# Antibody substitutions at the interface with an HTH gntR-type protein

The target is an HTH gntR-type domain-containing protein from Pseudomonadota.

Target sequence: MADDKTSEPMGPATASERVYREIKRLLMEEYWPRGTHLHPGKIAEMLSITKSSTAVREALYRLLGEGMVAHMEGRGFYVP

Starting antibody Fv, numbered sequentially along each chain: VH: EVQLVESGGGLVQPGGSLRLSCAASGFSSFILLMHWVRQAPGKGLEWVASINLLDEATYYADSVKGRFTISADTSKNTAYLQMNSLRAEDTAVYYCARLVILKPGEPEVYWGQGTLVTVSS VL: DIQMTQSPSSLSASVGDRVTITCRASQSIGNNLAWYQQKPGKAPKLLIYSGDKLQSGVPSRFSGSRSGTDFTLTISSLQPEDFATYYCQQSKDPAVLTFGQGTKVEIK

In silico complex, binder last:
């Protein structure tokens, strides 16, 4: 089956997917300087897609696995 | 429509203080950087300060370090420039700006109208 | 810090002339350079971004190019409305900005 995920309607169960796509877009467009700390709570507030910092954190972990963000204990997520 | 509106300029004596405000509207997101850029009469553009609205990291030109403080109140969509220990060479039009050149996207380049600060005895 | 050295500081030209203005970056910035036009009493207006990309609504007589750390703004046929001051700005560092000193283009 071809990848149809890009055309699926946005529902409550896909809030983490919407957040993931938006953060990835911002990273690819280099919105933030290298070293910017990616606070999940602040991102949730500022993006207005979801109020859940957990959903943002899940998106950031996906991006970490893809090499798009970095993570360091004590510092959290940041722009590499 | 994106708009940046500065306020708070005026006449002040050397050694005095002044606080500039920049009200932002029409942005879909407030996680980008905001900048202050000044221009002395008959002179070129000089970057003054920046704030990263996501992590509140601040950056200053050497000419203003220790005297100026940039801050923001994201609940009011407003950035501020607190200017202390003002000197005659600080006399300028101060622009609030967002000067973000996206890759590969469209540039996010917006300037306010400017507010005049005159530092004179 | 990335320093931008812009030249000339001023030039005189006639309508129809080809005008070139240069900026040199103190280090490699790739194509991360913007050009602005400023008229008296107005905020700067973006002309060129990413070295050679024309901003929407800007006439095609404006163009930008790069050779290493040297960047050029060209006006192929100067028009009366082009008498203004021009600035380059490095766009590699989104937090610490640097402008060239400016070039005033005047009627000869």
């Amino acid at each position: 089956m071809a990848d149809d995920k890009t055309s699926e309607p946005m529902g409550p169960a896909t809030a983490s997917e919407r957040v993931y796509r938006e953060i990835k877009r911002l990273l690819m467009e280099e919105y933030w300087p290298r070293g910017t700390h990616l606070h999940p709570g602040k991102i949730a507030e500022m993006l207005s897609i979801t109020k859940s910092s957990t959903a943002v954190r899940e998106a950031l972990y996906r991006l970490l696995g893809e090499g798009m963000v970095a993570h360091m204990e004590g510092r959290g997520f940041y722009v590499p | 429509e994106v708009q940046l509106v500065e306020s708070g300029g005026g006449l002040v004596q050397p050694g005095g203080s002044l606080r500039l405000s920049c009200a932002a509207s029409g942005f879909s997101s407030f996680i980008l950087l905001m900048h202050w850029v000044r221009q002395a009469p008959g002179k070129g553009l000089e970057w003054v300060a920046s704030i990263n609205l996501l992590d509140e990291a601040t950056y200053y030109a050497d000419s203003v370090k220790g005297r100026f403080t940039i801050s923001a109140d994201t609940s009011k969509n407003t950035a501020y420039l607190q200017m202390n220990s003002l000197r005659a060479e600080d006399t300028a039009v101060y622009y609030c700006a967002r000067l973000v050149i996206l890759k590969p996207g469209e540039p996010e380049v917006y300037w306010g109208q400017g507010t005049l600060v005159t530092v004179s005895s | 810090d990335i320093q931008m050295t812009q030249s000339p500081s001023s030039l005189s030209a006639s309508v129809g002339d080809r005008v070139t203005i240069t900026c040199r970056a103190s280090q490699s910035i790739g194509n991360n350079l913007a050009w602005y036009q400023q008229k008296p009493g107005k905020a700067p207006k973006l002309l060129i971004y990413s070295g050679d990309k024309l901003q929407s609504g800007v006439p095609s007589r404006f163009s930008g190019s790069r050779s290493g750390t040297d960047f050029t703004l060209t006006i192929s046929s100067l028009q009366p409305e082009d008498f203004a001051t021009y600035y380059c700005q490095q766009s590699k560092d989104p937090a610490v900005l640097t402008f060239g000193q400016g070039t005033k283009v005047e009627i000869k």

All structures and binding outcomes described here are computed, not measured.

## CDR-H2 and surrounding contacts

Round 1 combines VH Glu56Ile/VL Pro94Arg. In the parent, the glutamate forms a salt bridge with target Lys42 and the proline rests on target Pro33. The pair is predicted to be deleterious, and no reliable pose emerges. Losing the charge pair or crowding a small nonpolar contact could each be responsible.

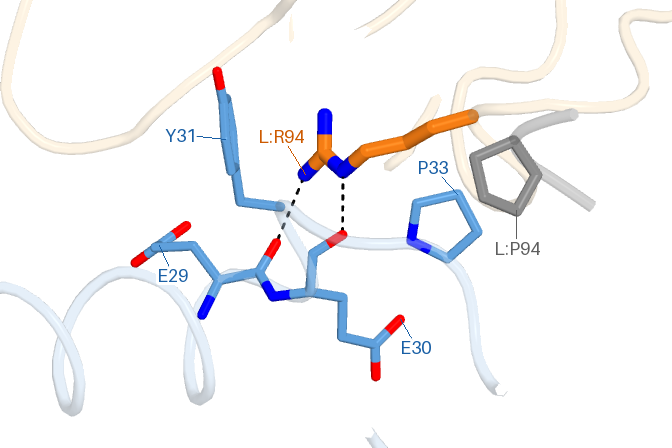
VL Pro94Arg near target Glu29, Glu30, Tyr31 and Pro33, with the old side chain gray, the new one orange and target residues blue. Here and below, any dashes link polar atoms that lie close in one sampled model; the description keeps to bonds found in a majority of the models.

Round 2 makes VH Asp55Ile, replacing a residue that lies against target Thr36 and His37 and hydrogen-bonds to the His37 backbone. Predicted binding is reduced. The variant cannot be placed with confidence, plausibly because an isoleucine side chain cannot accept that hydrogen bond.

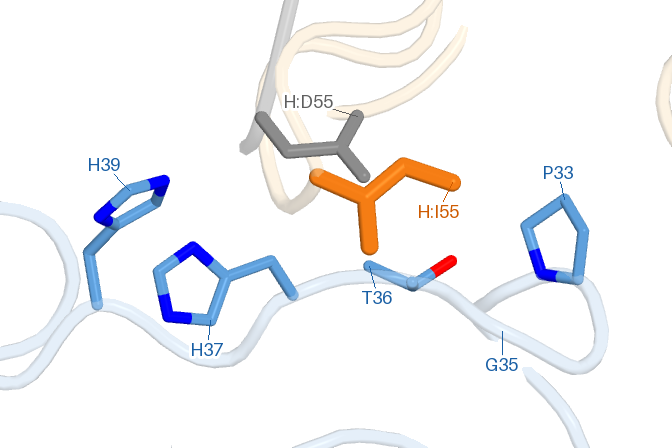
VH Asp55Ile, overlaid on the parent's pose, beside target Thr36 and His37.

In round 3, VH Phe30Tyr/Leu54Tyr alters a phenylalanine that grazes target Met46 and a leucine nestled among target Trp32, Thr36, Leu38, Lys42 and Ile43. The variant is expected to be a weaker binder, and its pose is uncertain. Tyrosine may be too large and polar for the leucine's pocket, though neither substitution is tested alone.

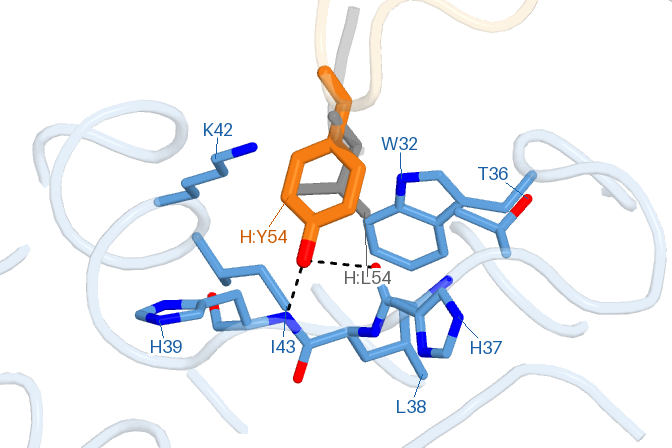
VH Leu54Tyr among target Trp32, Thr36, Leu38, Lys42 and Ile43.

Round 4 tests VH Leu53Thr/Asp55Ile. The leucine makes a backbone hydrogen bond with target Lys42, and the aspartate holds the target loop at His37. Predicted binding falls, with no dependable pose. Since VH Asp55Ile is unfavorable by itself, the threonine's contribution is unknown.

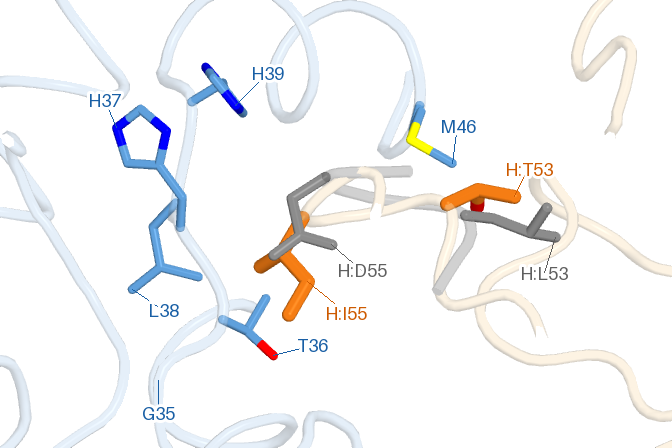
VH Leu53Thr/Asp55Ile, overlaid on the parent's pose, near target Thr36, His37 and Met46.

Round 5, VH Asn52Gly/Asp55Trp, replaces the side chains that hydrogen-bond to target Thr36 and His37, respectively. This is predicted to be deleterious, and the starting design remains the parent. The binding mode is unresolved, but removing polar anchors while adding a bulky ring probably suits this loop poorly.

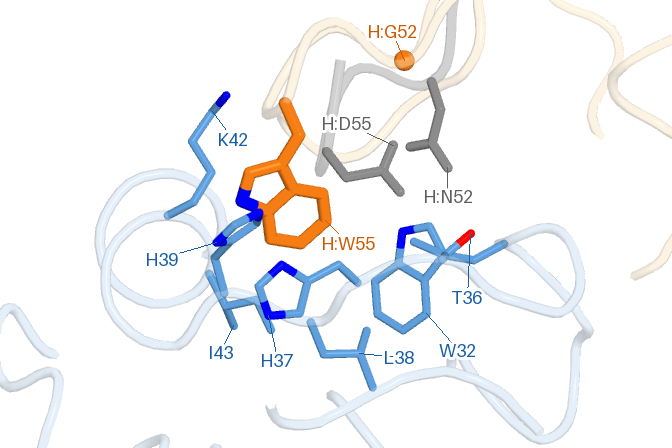
VH Asn52Gly/Asp55Trp, overlaid on the parent's pose, near target Trp32, Thr36 and His37.

## CDR-H3 and flanking loops

Round 6 introduces VH Leu102Ile where the leucine sits against target Glu29 and Tyr31. The variant is expected to bind more weakly and lacks a trustworthy pose. Because the two residues are isomers, shape is a likelier cause than size or hydrophobicity.

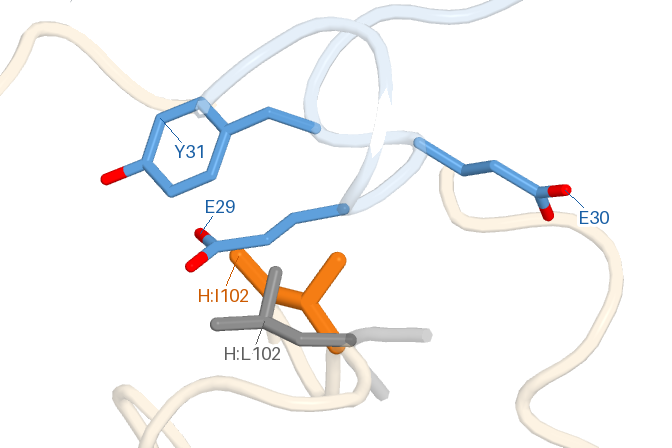
VH Leu102Ile beside target Glu29, Glu30 and Tyr31.

Round 7 combines VH Ile31Val/VH Glu56Asp/VL Ala95Asn. The original residues respectively contact target Met46, pair with target Lys42 and brush target Pro33. Predicted binding is reduced, and the complex is not modelled reliably. Both VH substitutions shorten a contacting side chain and the VL substitution adds polarity, but their effects cannot be separated.

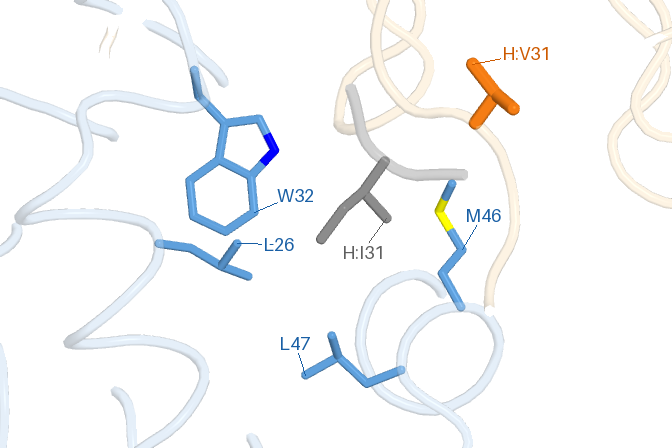
VH Ile31Val, overlaid on the parent's pose, near target Leu26, Trp32, Met46 and Leu47.

Round 8 makes VH Leu102Val, again at the contact with target Glu29 and Tyr31. It is predicted to be deleterious and gives no convincing pose. Valine and isoleucine both branch at the β-carbon, which may crowd the backbone or misdirect this part of the loop.

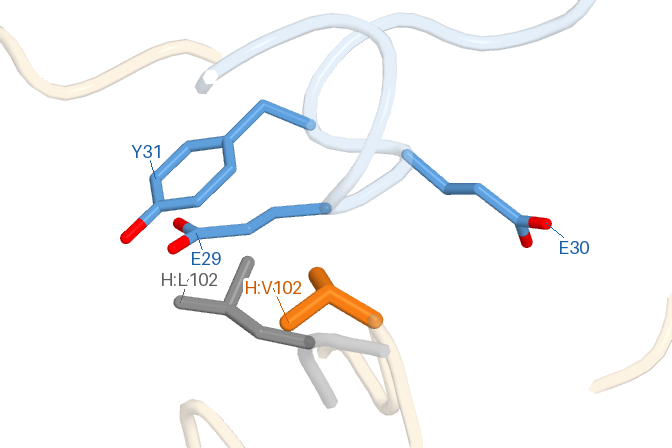
VH Leu102Val beside target Glu29, Glu30 and Tyr31.

In round 9, VH Gly105Lys replaces a glycine that only skims target Glu29. Predicted binding is improved, and the variant becomes the parent. The lysine lies near target Arg25, a like charge, so its own contacts do not explain the gain. Elsewhere, VH Val100 now meets target Tyr31 and VL Lys92 forms a salt bridge with target Glu30. Replacing a flexible glycine may reposition the loop, and the added positive charge may complement the nearby target glutamates.

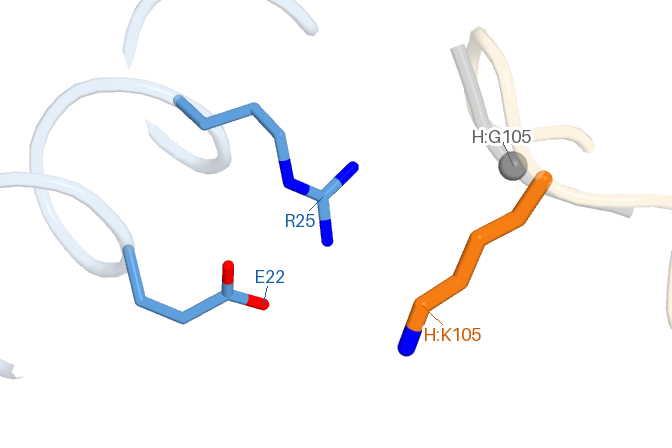
VH Gly105Lys near target Glu22 and Arg25, with the parent overlaid on the variant's pose.

Round 10 tests VH Asp55Thr/Lys103Arg. The aspartate binds the backbone of target His37, while in this parent the lysine leans on target Glu29 and makes a backbone hydrogen bond with target Arg25. The variant is expected to be a much weaker binder, with no credible pose. Loss of the aspartate again coincides with a decline, although the bulkier arginine may also contribute.

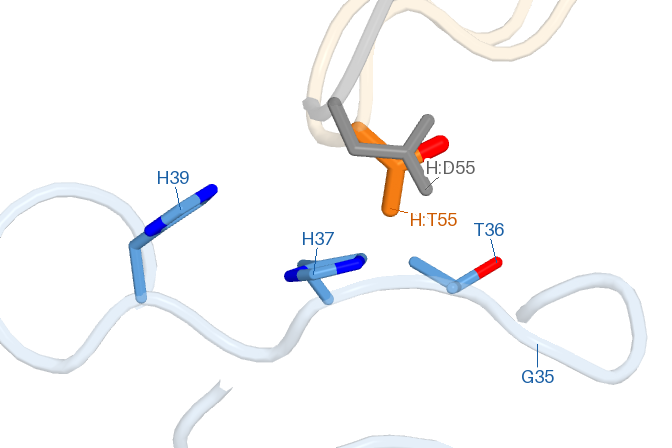
VH Asp55Thr, overlaid on the parent's pose, beside target Thr36 and His37.

## CDR-H1 with the other VH loops

Round 11, VH Phe30Leu/Pro104Ala, changes a phenylalanine now packed against target Met46 and a proline at the fringe of target Arg25. The pair is predicted to be beneficial and is carried forward. The leucine touches Met46 only lightly, while the alanine makes a backbone hydrogen bond with target Glu29. VH Leu33 shifts from target Pro33 to Tyr31, adding a backbone hydrogen bond there; VH Leu54 gains contact with target Leu38; and VL Ala95 loses target Pro33. Removing proline frees a backbone amide, a possible source of the gain, but neither substitution is isolated.

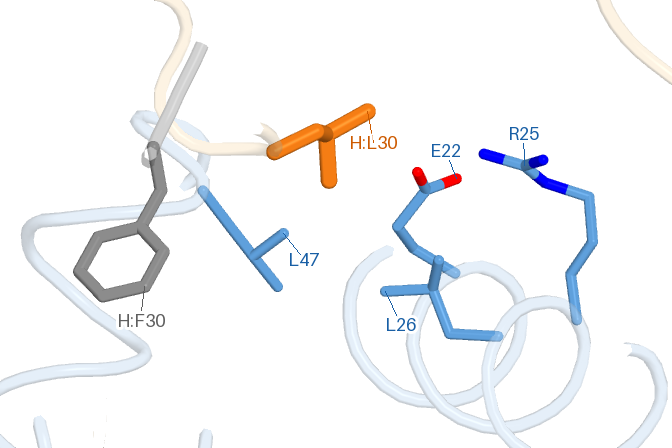
VH Phe30Leu near target Glu22, Arg25, Leu26 and Leu47, with the parent overlaid on the variant's pose.

Round 12 makes VH Leu30Ile/Leu53Arg, at leucines in marginal contact with target Met46 and Lys42, respectively. Predicted binding is reduced. The isoleucine packs more closely on Met46, and the arginine makes a backbone hydrogen bond with Lys42. However, VH Leu33 returns to target Pro33, and both it and VL Pro94 lose target Tyr31. Those losses, or a positive charge placed near Lys42, may outweigh the new contacts.

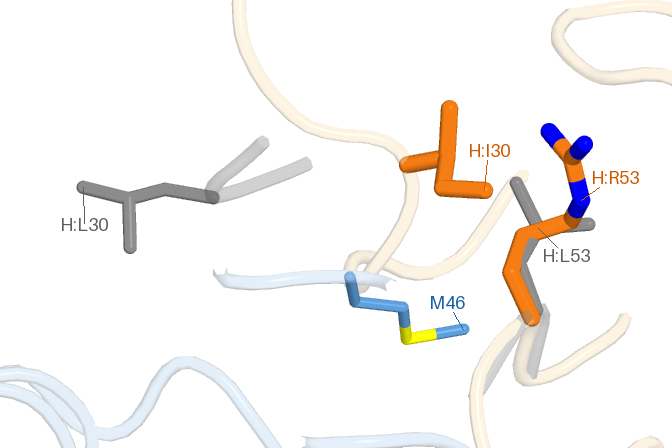
VH Leu30Ile/Leu53Arg with target Met46, the parent overlaid on the variant's pose.

Round 13 combines VH Ser28Asn/Ile101Pro/Leu102Pro. The serine and isoleucine have no consistent target contact, whereas the leucine lies against target Glu29 and Tyr31. The variant is expected to be a stronger binder and becomes the parent. VH Pro101 takes up target Tyr31, VH Pro102 rests on target Glu30, and VH Asn28 skirts target Met46, Leu47 and Ser48. VH Lys103 trades a backbone hydrogen bond with target Glu29 for packing and a salt bridge with Glu30, while VH Leu33 moves from target Tyr31 to Pro33. Adjacent prolines may stiffen CDR-H3 in a complementary shape that isoleucine or valine at VH 102 does not provide, though credit belongs to the set.

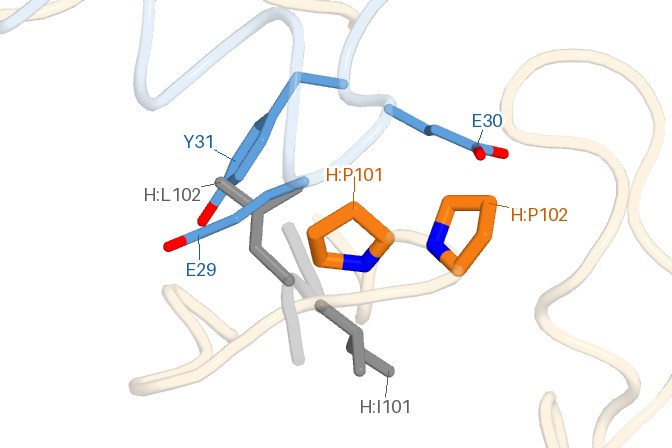
VH Ile101Pro/Leu102Pro beside target Glu29, Glu30 and Tyr31, with the parent overlaid on the variant's pose.

In round 14, VH Ile31Val/Leu33Phe alters an isoleucine that contacts target Trp32, Met46 and Leu47, with a backbone hydrogen bond to Trp32, and a leucine spanning target Trp32 and Pro33. The pair is predicted to be deleterious. The valine keeps only a glancing contact with Met46 and the phenylalanine retains only Pro33, although VH Thr74 now reaches target Lys42. Withdrawal from Trp32 is a likely cost.

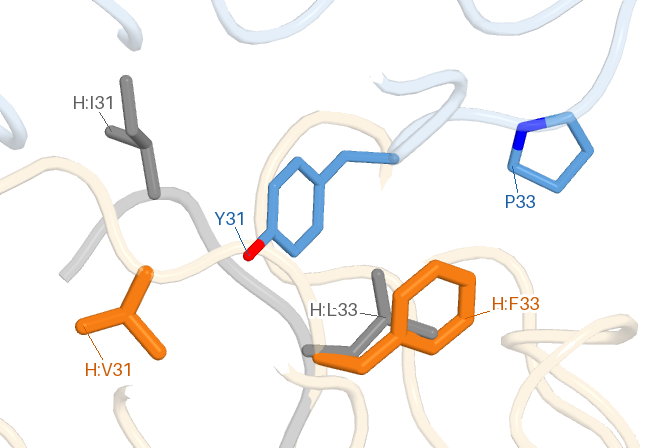
VH Ile31Val/Leu33Phe near target Tyr31 and Pro33, with the parent overlaid on the variant's pose.

Round 15 tests VH Leu30Met/Glu56Asp, replacing a leucine at the edge of target Met46 and the glutamate paired with target Lys42. Predicted binding is improved, and both substitutions are kept. The methionine remains peripheral, the aspartate preserves the salt bridge, and VH Leu53 regains its backbone hydrogen bond with Lys42. The shorter acid may draw CDR-H2 closer. It also appears in the unfavorable round 7, so its effect may depend on the parent or the accompanying substitutions.

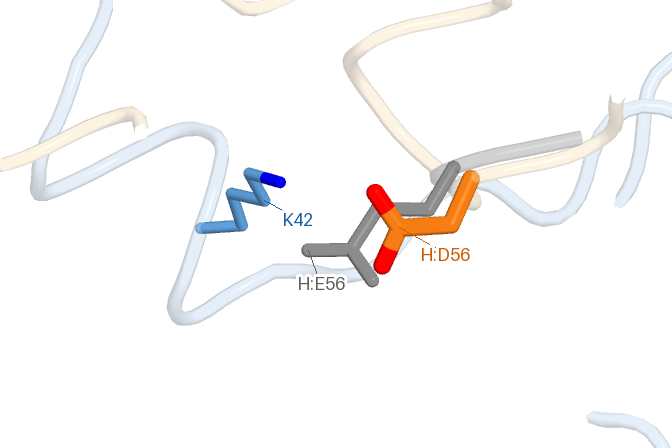
VH Glu56Asp beside target Lys42.

## The assembled interface

The round 15 variant is the best design overall. It carries VH Ser28Asn/Phe30Met/Glu56Asp/Ile101Pro/Leu102Pro/Pro104Ala/Gly105Lys with VL unchanged. Its interface is modelled confidently, and it is expected to be a much stronger binder than the starting design.

Final sequence: VH: EVQLVESGGGLVQPGGSLRLSCAASGFNSMILLMHWVRQAPGKGLEWVASINLLDDATYYADSVKGRFTISADTSKNTAYLQMNSLRAEDTAVYYCARLVPPKAKEPEVYWGQGTLVTVSS VL: DIQMTQSPSSLSASVGDRVTITCRASQSIGNNLAWYQQKPGKAPKLLIYSGDKLQSGVPSRFSGSRSGTDFTLTISSLQPEDFATYYCQQSKDPAVLTFGQGTKVEIK

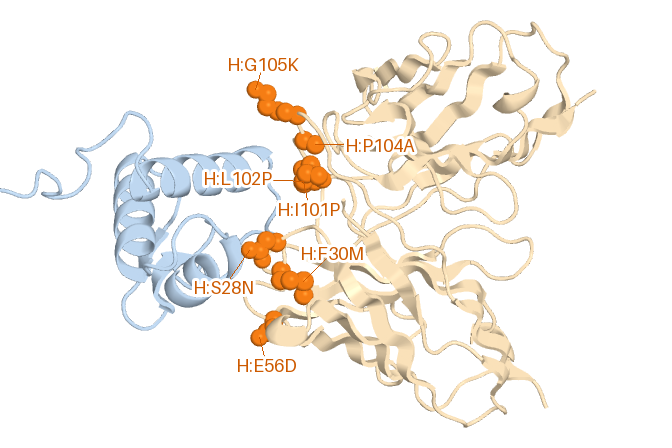
The final complex, with the target pale blue, the antibody pale orange and side chains that differ from the start as orange spheres.

The predictions favor an aliphatic center. VH Leu54 fills the pocket around target Trp32, Leu38 and Ile43. VH Ile31 lies on target Met46 and makes a backbone hydrogen bond with Trp32, VH Leu32 covers target Leu26, Tyr31 and Trp32, and VH Leu33 and VL Pro94 meet target Pro33.

Around this center, they favor short polar side chains at VH Asn52 and Asp55 for target Thr36 and the His37 backbone, and an acid at VH 56 for target Lys42. Opposite target Glu29 to Tyr31, the favored CDR-H3 has prolines at VH 101 and 102, lysine at VH 103 for the salt bridge with target Glu30, and alanine and lysine at VH 104 and 105, the latter now resting on target Glu29.

The clearest substitutions to avoid, each predicted to be deleterious alone, are isoleucine at VH 55 and β-branched residues at VH 102. Combined substitutions argue more tentatively against other replacements of VH Asp55, aromatic rings at VH 33 or 54, valine at VH 31, arginine at VH 53, VH 103 or VL 94, and loss of the negative charge at VH 56.